Refining a nanobody against an antibiotic biosynthesis monooxygenase

The target is an antibiotic biosynthesis monooxygenase from the PVC group of bacteria: MICMNIILTVQEDHKIEVVRDLLCEAMRKSRNEPGCERFDVYQSQSNPNEFTMIEHWSSQEALDAHRQAEAYTTIYKPQVIPLVERVGHPVMLLD

The starting binder is a nanobody, numbered sequentially along its chain: EVQLVESGGGTVQPGGSLRLSCEVSGTDFSLLNLGWDRQAPGKQRELVATISSSGKIIYADSVKGRFAISRDKDKNTVYLEMNNLKPEDTAVYYCDVEGFGKEDGIDFFSWGQGTQVTVSS

Co-folded model of the target and the binder:
């Protein structure tokens, strides 16, 4: 299982709401992709320009396919990425 | 740091051809997912082509059969061969890379500065 924690910081405050809406759409589409075991997006209540994405993929192949799929190629990459600073952490789920 | 240098853009007549190049430095090229996107004036940035680290290729429907993405791991370069160009292909073309840093394991995404392609008579 591949786990990713991604932190997005919206660079301009007037773009927070558009990024939120885009992330919601990308999240819903991504949840339907093969091998997606979890895809959740959180907005910080203390710092509303900060979003956290929690992603679980069944394999590296599933994550690679996600990066070529509709949500990533039409919403996340072209519309969200230009508006944010991004840090992506591969992580291990502790149990 | 990861650096991307695009080249090969220009002005061409309809039906013409161009080859875009993007040289990548500062990371392990063999582990990267690579792609080309474009943005026309007043339009949203859109996917053109992508090649995964394992070599799986996807094209946008609008360019299938006319464009070809490839890579040269010895030169750390991704290419976009564009044939039978049409006015609708006029845009700034960006290369992009995505992968994990070899030393720090941090997932990263990077864009080039873009190169202009103009298709007009």
């Amino acid at each position: 299982m591949i786990c990713m924690n991604i932190i997005l910081t919206v660079q301009e405050d007037h773009k927070i709401e558009v990024v939120r809406d885009l992330l919601c759409e990308a999240m819903r589409k991504s949840r339907n992709e093969p091998g997606c075991e979890r895809f959740d997006v959180y907005q910080s209540q203390s710092n509303p320009n900060e979003f956290t994405m929690i992603e679980h993929w069944s394999s590296q192949e599933a994550l690679d396919a996600h990066r070529q799929a509709e949500a990533y190629t039409t919403i996340y990459k072209p519309q969200v990425i230009p508006l944010v600073e991004r840090v992506g952490h591969p992580v291990m789920l502790l149990d | 740091e990861v650096q991307l240098v695009e080249s090969g853009g220009g002005t061409v007549q309809p039906g013409g051809s161009l080859r875009l190049s993007c040289e990548v430095s500062g990371t392990d090229f063999s582990l990267l997912n690579l792609g080309w996107d474009r943005q026309a004036p007043g339009k949203q940035r859109e996917l053109v082509a992508t090649i995964s680290s394992s070599g799986k290729i996807i094209y946008a429907d609008s360019v299938k059969g006319r464009f070809a993405i490839s890579r040269d791991k010895d030169k750390n370069t991704v290419y976009l061969e564009m044939n039978n160009l049409k006015p609708e292909d006029t845009a700034v073309y960006y290369c992009d890379v995505e992968g994990f840093g070899k030393e720090d394991g941090i997932d990263f995404f990077s864009w080039g500065q873009g190169t202009q392609v103009t298709v007009s008579s």

All structures and binding effects described here are computed predictions, and none has been measured.

What happens when E98D shortens an acidic side chain in the binder's CDR3? The mutant is inferior by the score, so the starting design remains the running best. E98 forms a salt bridge with target R67 and a hydrogen bond with target Y72. Aspartate keeps the charge with less reach, but the mutant cannot be placed reliably, so its contacts offer no explanation.

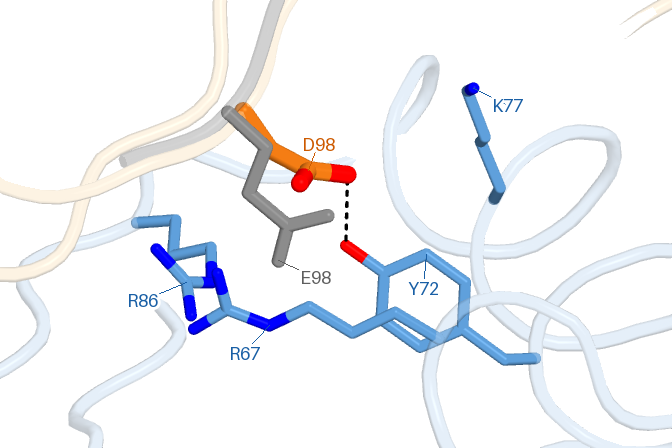
E98D is shown with target R67, Y72, K77 and R86, with the old side chain gray, the new one orange and target residues blue. Only one of the repeated predictions is pictured each time, with dashes for its possible hydrogen bonds; a bond that most other predictions lack is treated as absent in the text.

How does the binder fare with I58V/D96E, in CDR2 and CDR3? The pair is predicted to destabilize the complex and is dropped. Binder I58 rests against target Q68, while D96 pairs with the positive charge of target K77. Both substitutions keep the chemistry and alter the size, but with no trustworthy model, neither can be singled out.

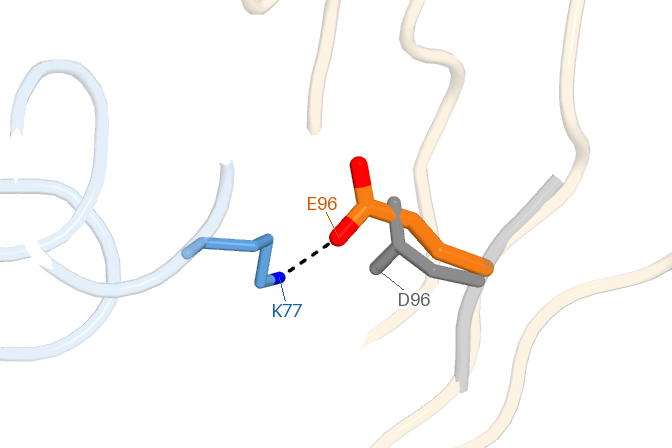
D96E is shown with target K77.

What does F109I do by replacing a CDR3 ring with a branched side chain? This mutant is superior by the score and becomes the running best. F109 lay against target Y72, K77 and I81, whereas isoleucine meets I81 and R86. Binder E98 also gains a salt bridge to target K77, while losing its packing against R67. The smaller hydrophobic group may fit better here and leave room for that charge pair.

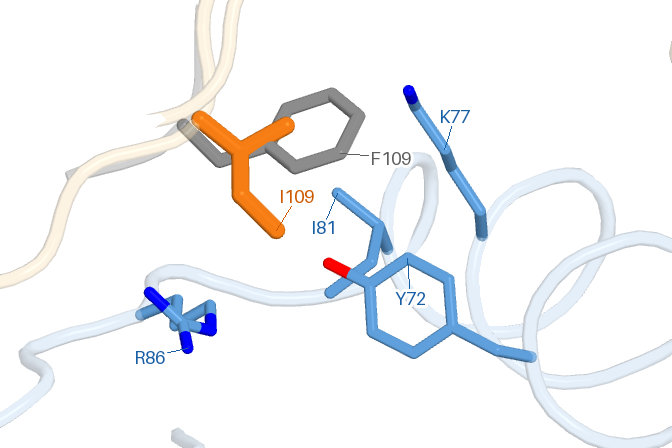
F109I is shown with target Y72, K77, I81 and R86.

With I109 in place, what comes of S53K/E98D? The pair is predicted to stabilize the complex greatly, and both substitutions are carried forward. In CDR2, S53 had no consistent partner, but lysine reaches target D64 to form a salt bridge. D98 bridges both target R67 and K77 and keeps the hydrogen bond to Y72. Binder F100 also gains contact with target I2 and Q60, although some backbone hydrogen bonds disappear. Since E98D alone lost ground earlier, its value seems to depend on I109, K53 or both.

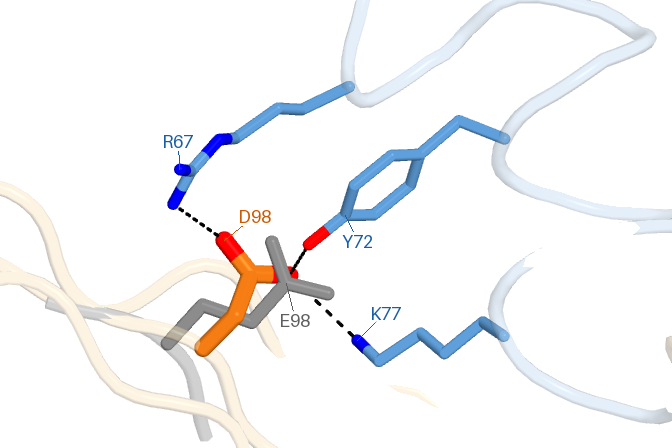
E98D is shown with target R67, Y72 and K77.

What is the effect of G99N/D107G, both in CDR3? The mutant is far inferior by the score and is discarded. Binder G99 only grazes target R67, but D107 forms salt bridges with R67 and R86 and a backbone hydrogen bond with R86. No dependable structure emerges. Glycine cannot supply that charge, which is a plausible cost, though this pair alone cannot separate the substitutions.

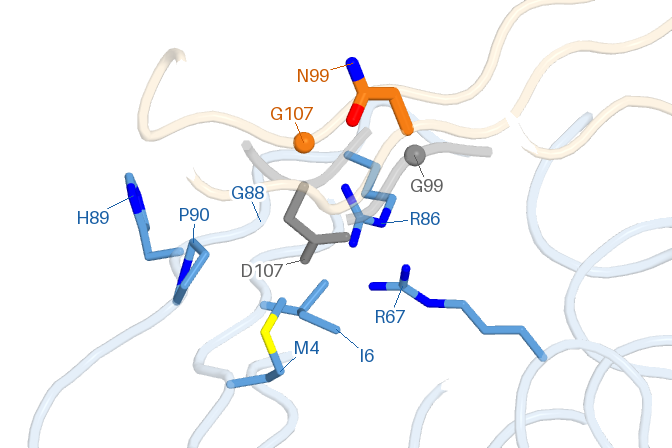
D107G and G99N are shown with target residues including R67, R86, G88 and P90.

Where does N33D/F100L, in CDR1 and CDR3, leave the design? It is predicted to destabilize the complex, and the running best stands. Binder residue 33 stays at the fringe of target R67 and Q68. F100 had covered target I2, M4, Q60, L63 and P90, whereas leucine merely brushes P90, and binder D98 loses its salt bridge to R67. This largely nonpolar patch may need a broad ring, although N33D could contribute to the loss.

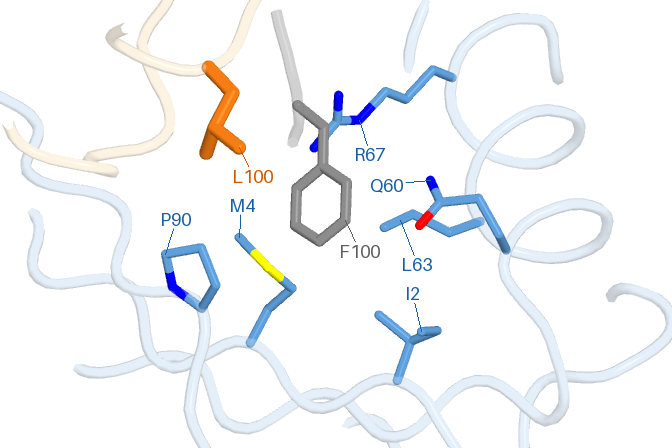
F100L is shown with target I2, M4, Q60, L63, R67 and P90.

How does CDR3 respond to K102T/I109Y? The result is far inferior by the score, and neither substitution is kept. Binder K102 leans on target I2, and I109 by now sits among target Y76, K77, I81 and R86. Tyrosine may crowd that site and threonine may fall short of I2, but the mutant's placement is too uncertain to tell.

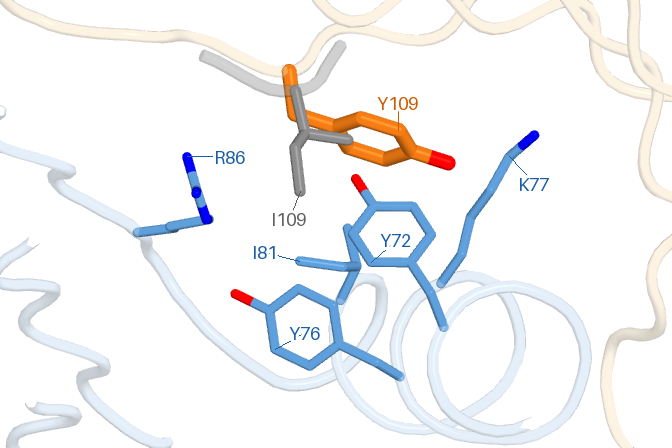
I109Y is shown with target Y72, Y76, K77, I81 and R86.

What follows when D96W/D98G replaces two CDR3 aspartates? The pair is predicted to destabilize the complex severely and is set aside. Both aspartates pair with target K77, and D98 also engages R67 and Y72. The mutant has no reliable model, but neither tryptophan nor glycine can form a salt bridge, so the likely problem is a basic surface left without partners.

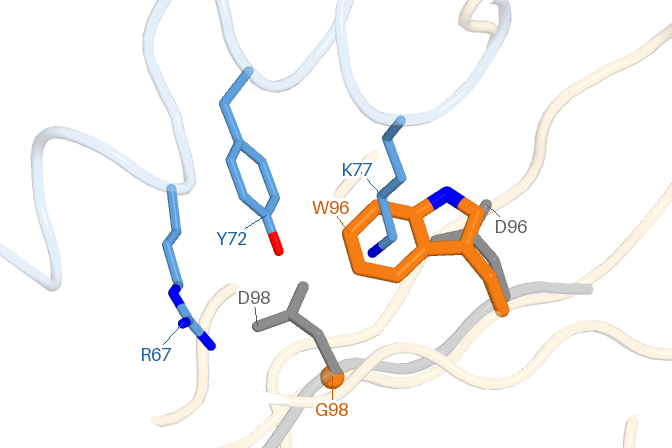
D98G and D96W are shown with target R67, Y72 and K77, with the mutant laid onto the earlier design's pose.

And what if D96F/I109F puts two phenylalanines into CDR3? This mutant is inferior by the score, leaving the running best unchanged. F96 still touches target K77 but cannot pair with its charge, and binder D37 takes up a salt bridge there. F109 contacts target K77 and I81 without isoleucine's contacts to Y76 and R86, and binder R45 leaves target P78 and P82. Either substitution could be costly, and F109 was already less favored than isoleucine.

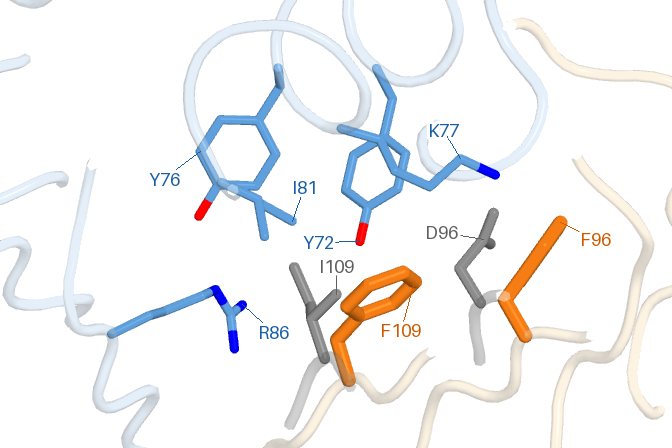
I109F and D96F are shown with target Y72, Y76, K77, I81 and R86.

What does K56N do on its own in CDR2? It is predicted to destabilize the complex and is not adopted. Lysine hardly meets target Q68, while asparagine sits against it and forms hydrogen bonds. Elsewhere, however, binder T50 loses its hydrogen bond to Q68, D98 its packing against target Y72, and F100 its contact with target I2. The local gain appears to be outweighed by losses across the interface.

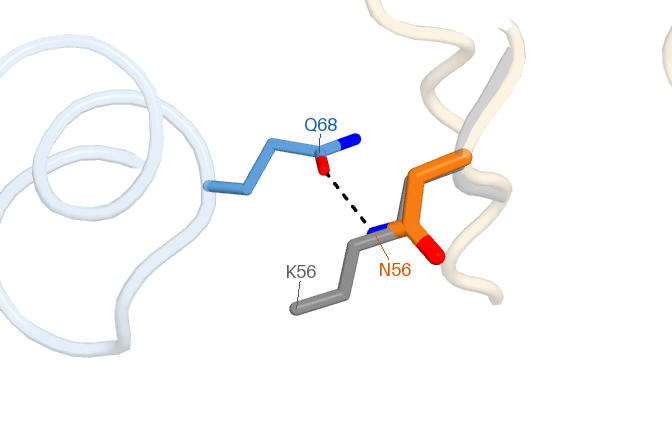
K56N is shown with target Q68.

How does G99N fare by itself? The mutant is inferior by the score, so glycine stays. Either residue only skims target R67, and the contacts do not explain the decline; CDR3 may need glycine's backbone freedom here. The loss is milder than with G99N/D107G, which suggests that removing D107 added substantial harm.

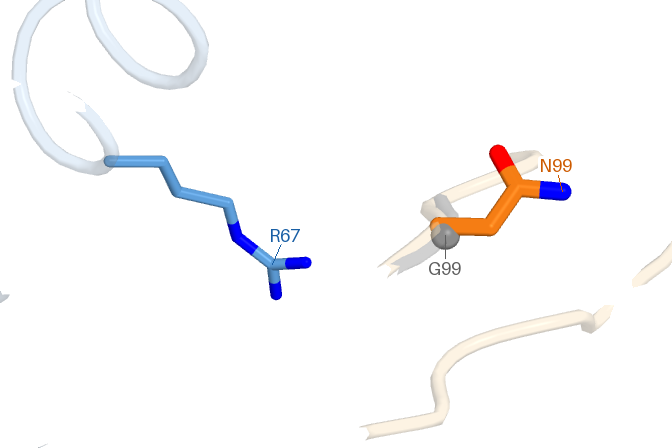
G99N is shown with target R67.

What happens when K56N is joined by a CDR3 substitution, as K56N/G101S? The combination is superior by the score and becomes the running best. N56 has only marginal contact with target Q68, and S101 just reaches target P90, where glycine had no steady partner. These faint contacts explain little. Because K56N alone was unfavorable, G101S appears to make the difference, perhaps by steadying the loop, though it is never tested without N56.

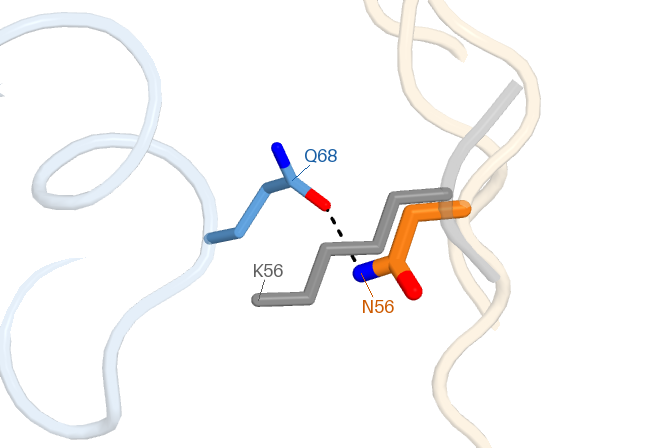
K56N is shown with target Q68.

What comes of I58V/F100M on this background? The pair is predicted to destabilize the complex strongly and is dropped. Valine preserves the contact with target Q68, but methionine retains only P90 from the patch that F100 covered, giving up target I2, M4, Q60 and L63. This echoes the leucine mutant and again suggests a need for the ring, although I58V may share the responsibility.

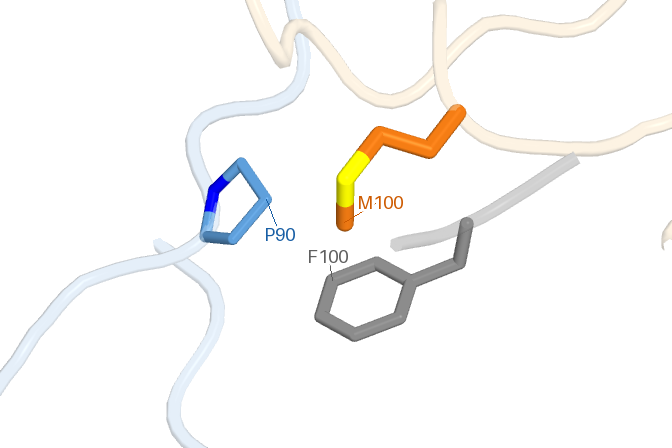
F100M is shown with target P90, with the old binder laid onto the new pose.

What if D98E restores the original glutamate? The mutant is far inferior by the score, so aspartate stays. E98 engages target Y72 and K77 but lacks the salt bridge to R67, and binder F100 loses target I2 and Q60. This single substitution shows that aspartate is preferred in the present background, probably because its shorter side chain serves both positive charges while letting the loop settle.

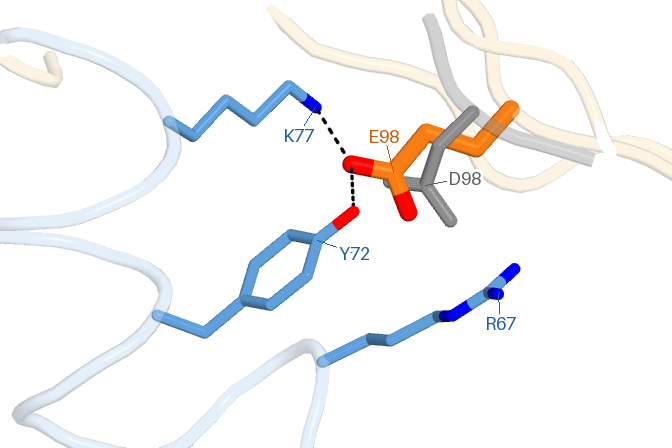
D98E is shown with target R67, Y72 and K77.

How does the binder take V97P, between the CDR3 aspartates D96 and D98? Proline is predicted to destabilize the complex greatly, and valine is retained. V97 has little contact with target K77, and the mutant cannot be positioned with confidence. Proline restricts the backbone and removes an amide hydrogen, so it may distort the segment that presents both acids.

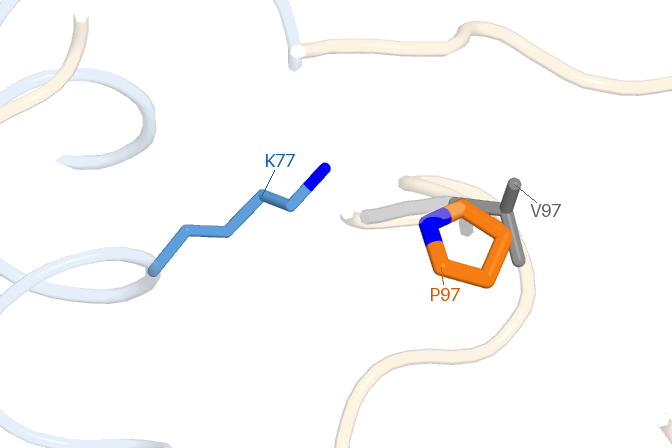
V97P is shown with target K77, with the mutant laid onto the earlier design's pose.

What is the result of I106R/D107K, which places two positive charges in CDR3? It is far inferior by the score and is discarded. Binder I106 only brushes target P90, but D107 pairs with target R67 and R86. No credible structure is obtained. Lysine would plausibly turn that attraction into repulsion, and the neighboring arginine could add to it.

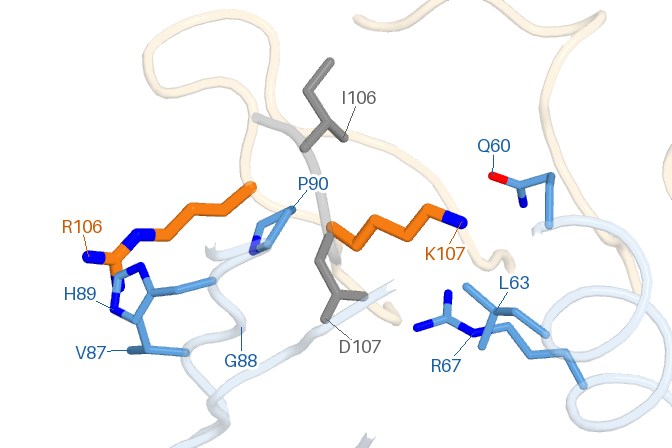
D107K and I106R are shown with target residues including R67, V87, G88 and P90, with the mutant laid onto the earlier design's pose.

The best design overall carries S53K/K56N/E98D/G101S/F109I. It is far superior to the start by the score, and its interface is predicted with confidence.

Its sequence is: EVQLVESGGGTVQPGGSLRLSCEVSGTDFSLLNLGWDRQAPGKQRELVATISKSGNIIYADSVKGRFAISRDKDKNTVYLEMNNLKPEDTAVYYCDVDGFSKEDGIDFISWGQGTQVTVSS

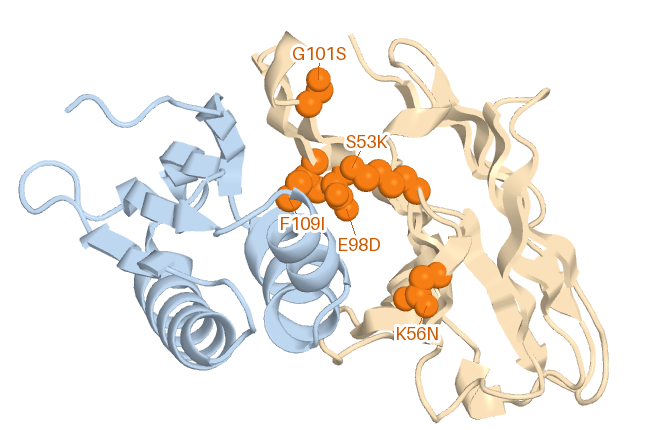
The final complex is shown with the target pale blue, the binder pale orange and the side chains that differ from the start as orange spheres.

For this target, the predictions favor an acidic CDR3 facing target R67, K77 and R86. Binder D96, D98 and D107 supply the charges, with aspartate preferred at 98 once the other retained substitutions are present. In CDR2, K53 complements target D64, although its contribution is not isolated, and S52 and I58 rest against target Q68.

The favored nonpolar contacts are a phenylalanine at binder position 100, spanning target I2, M4, L63 and P90, and an isoleucine at 109 beside target Y76, I81 and R86. Framework R45, L47 and W111 extend the interface over target T73, P78, I81 and P82. N56 is favored only alongside S101. The predictions argue against removing or reversing the CDR3 negative charges, replacing F100 with leucine or methionine, putting a ring at 109, and introducing proline at 97 or asparagine at 99.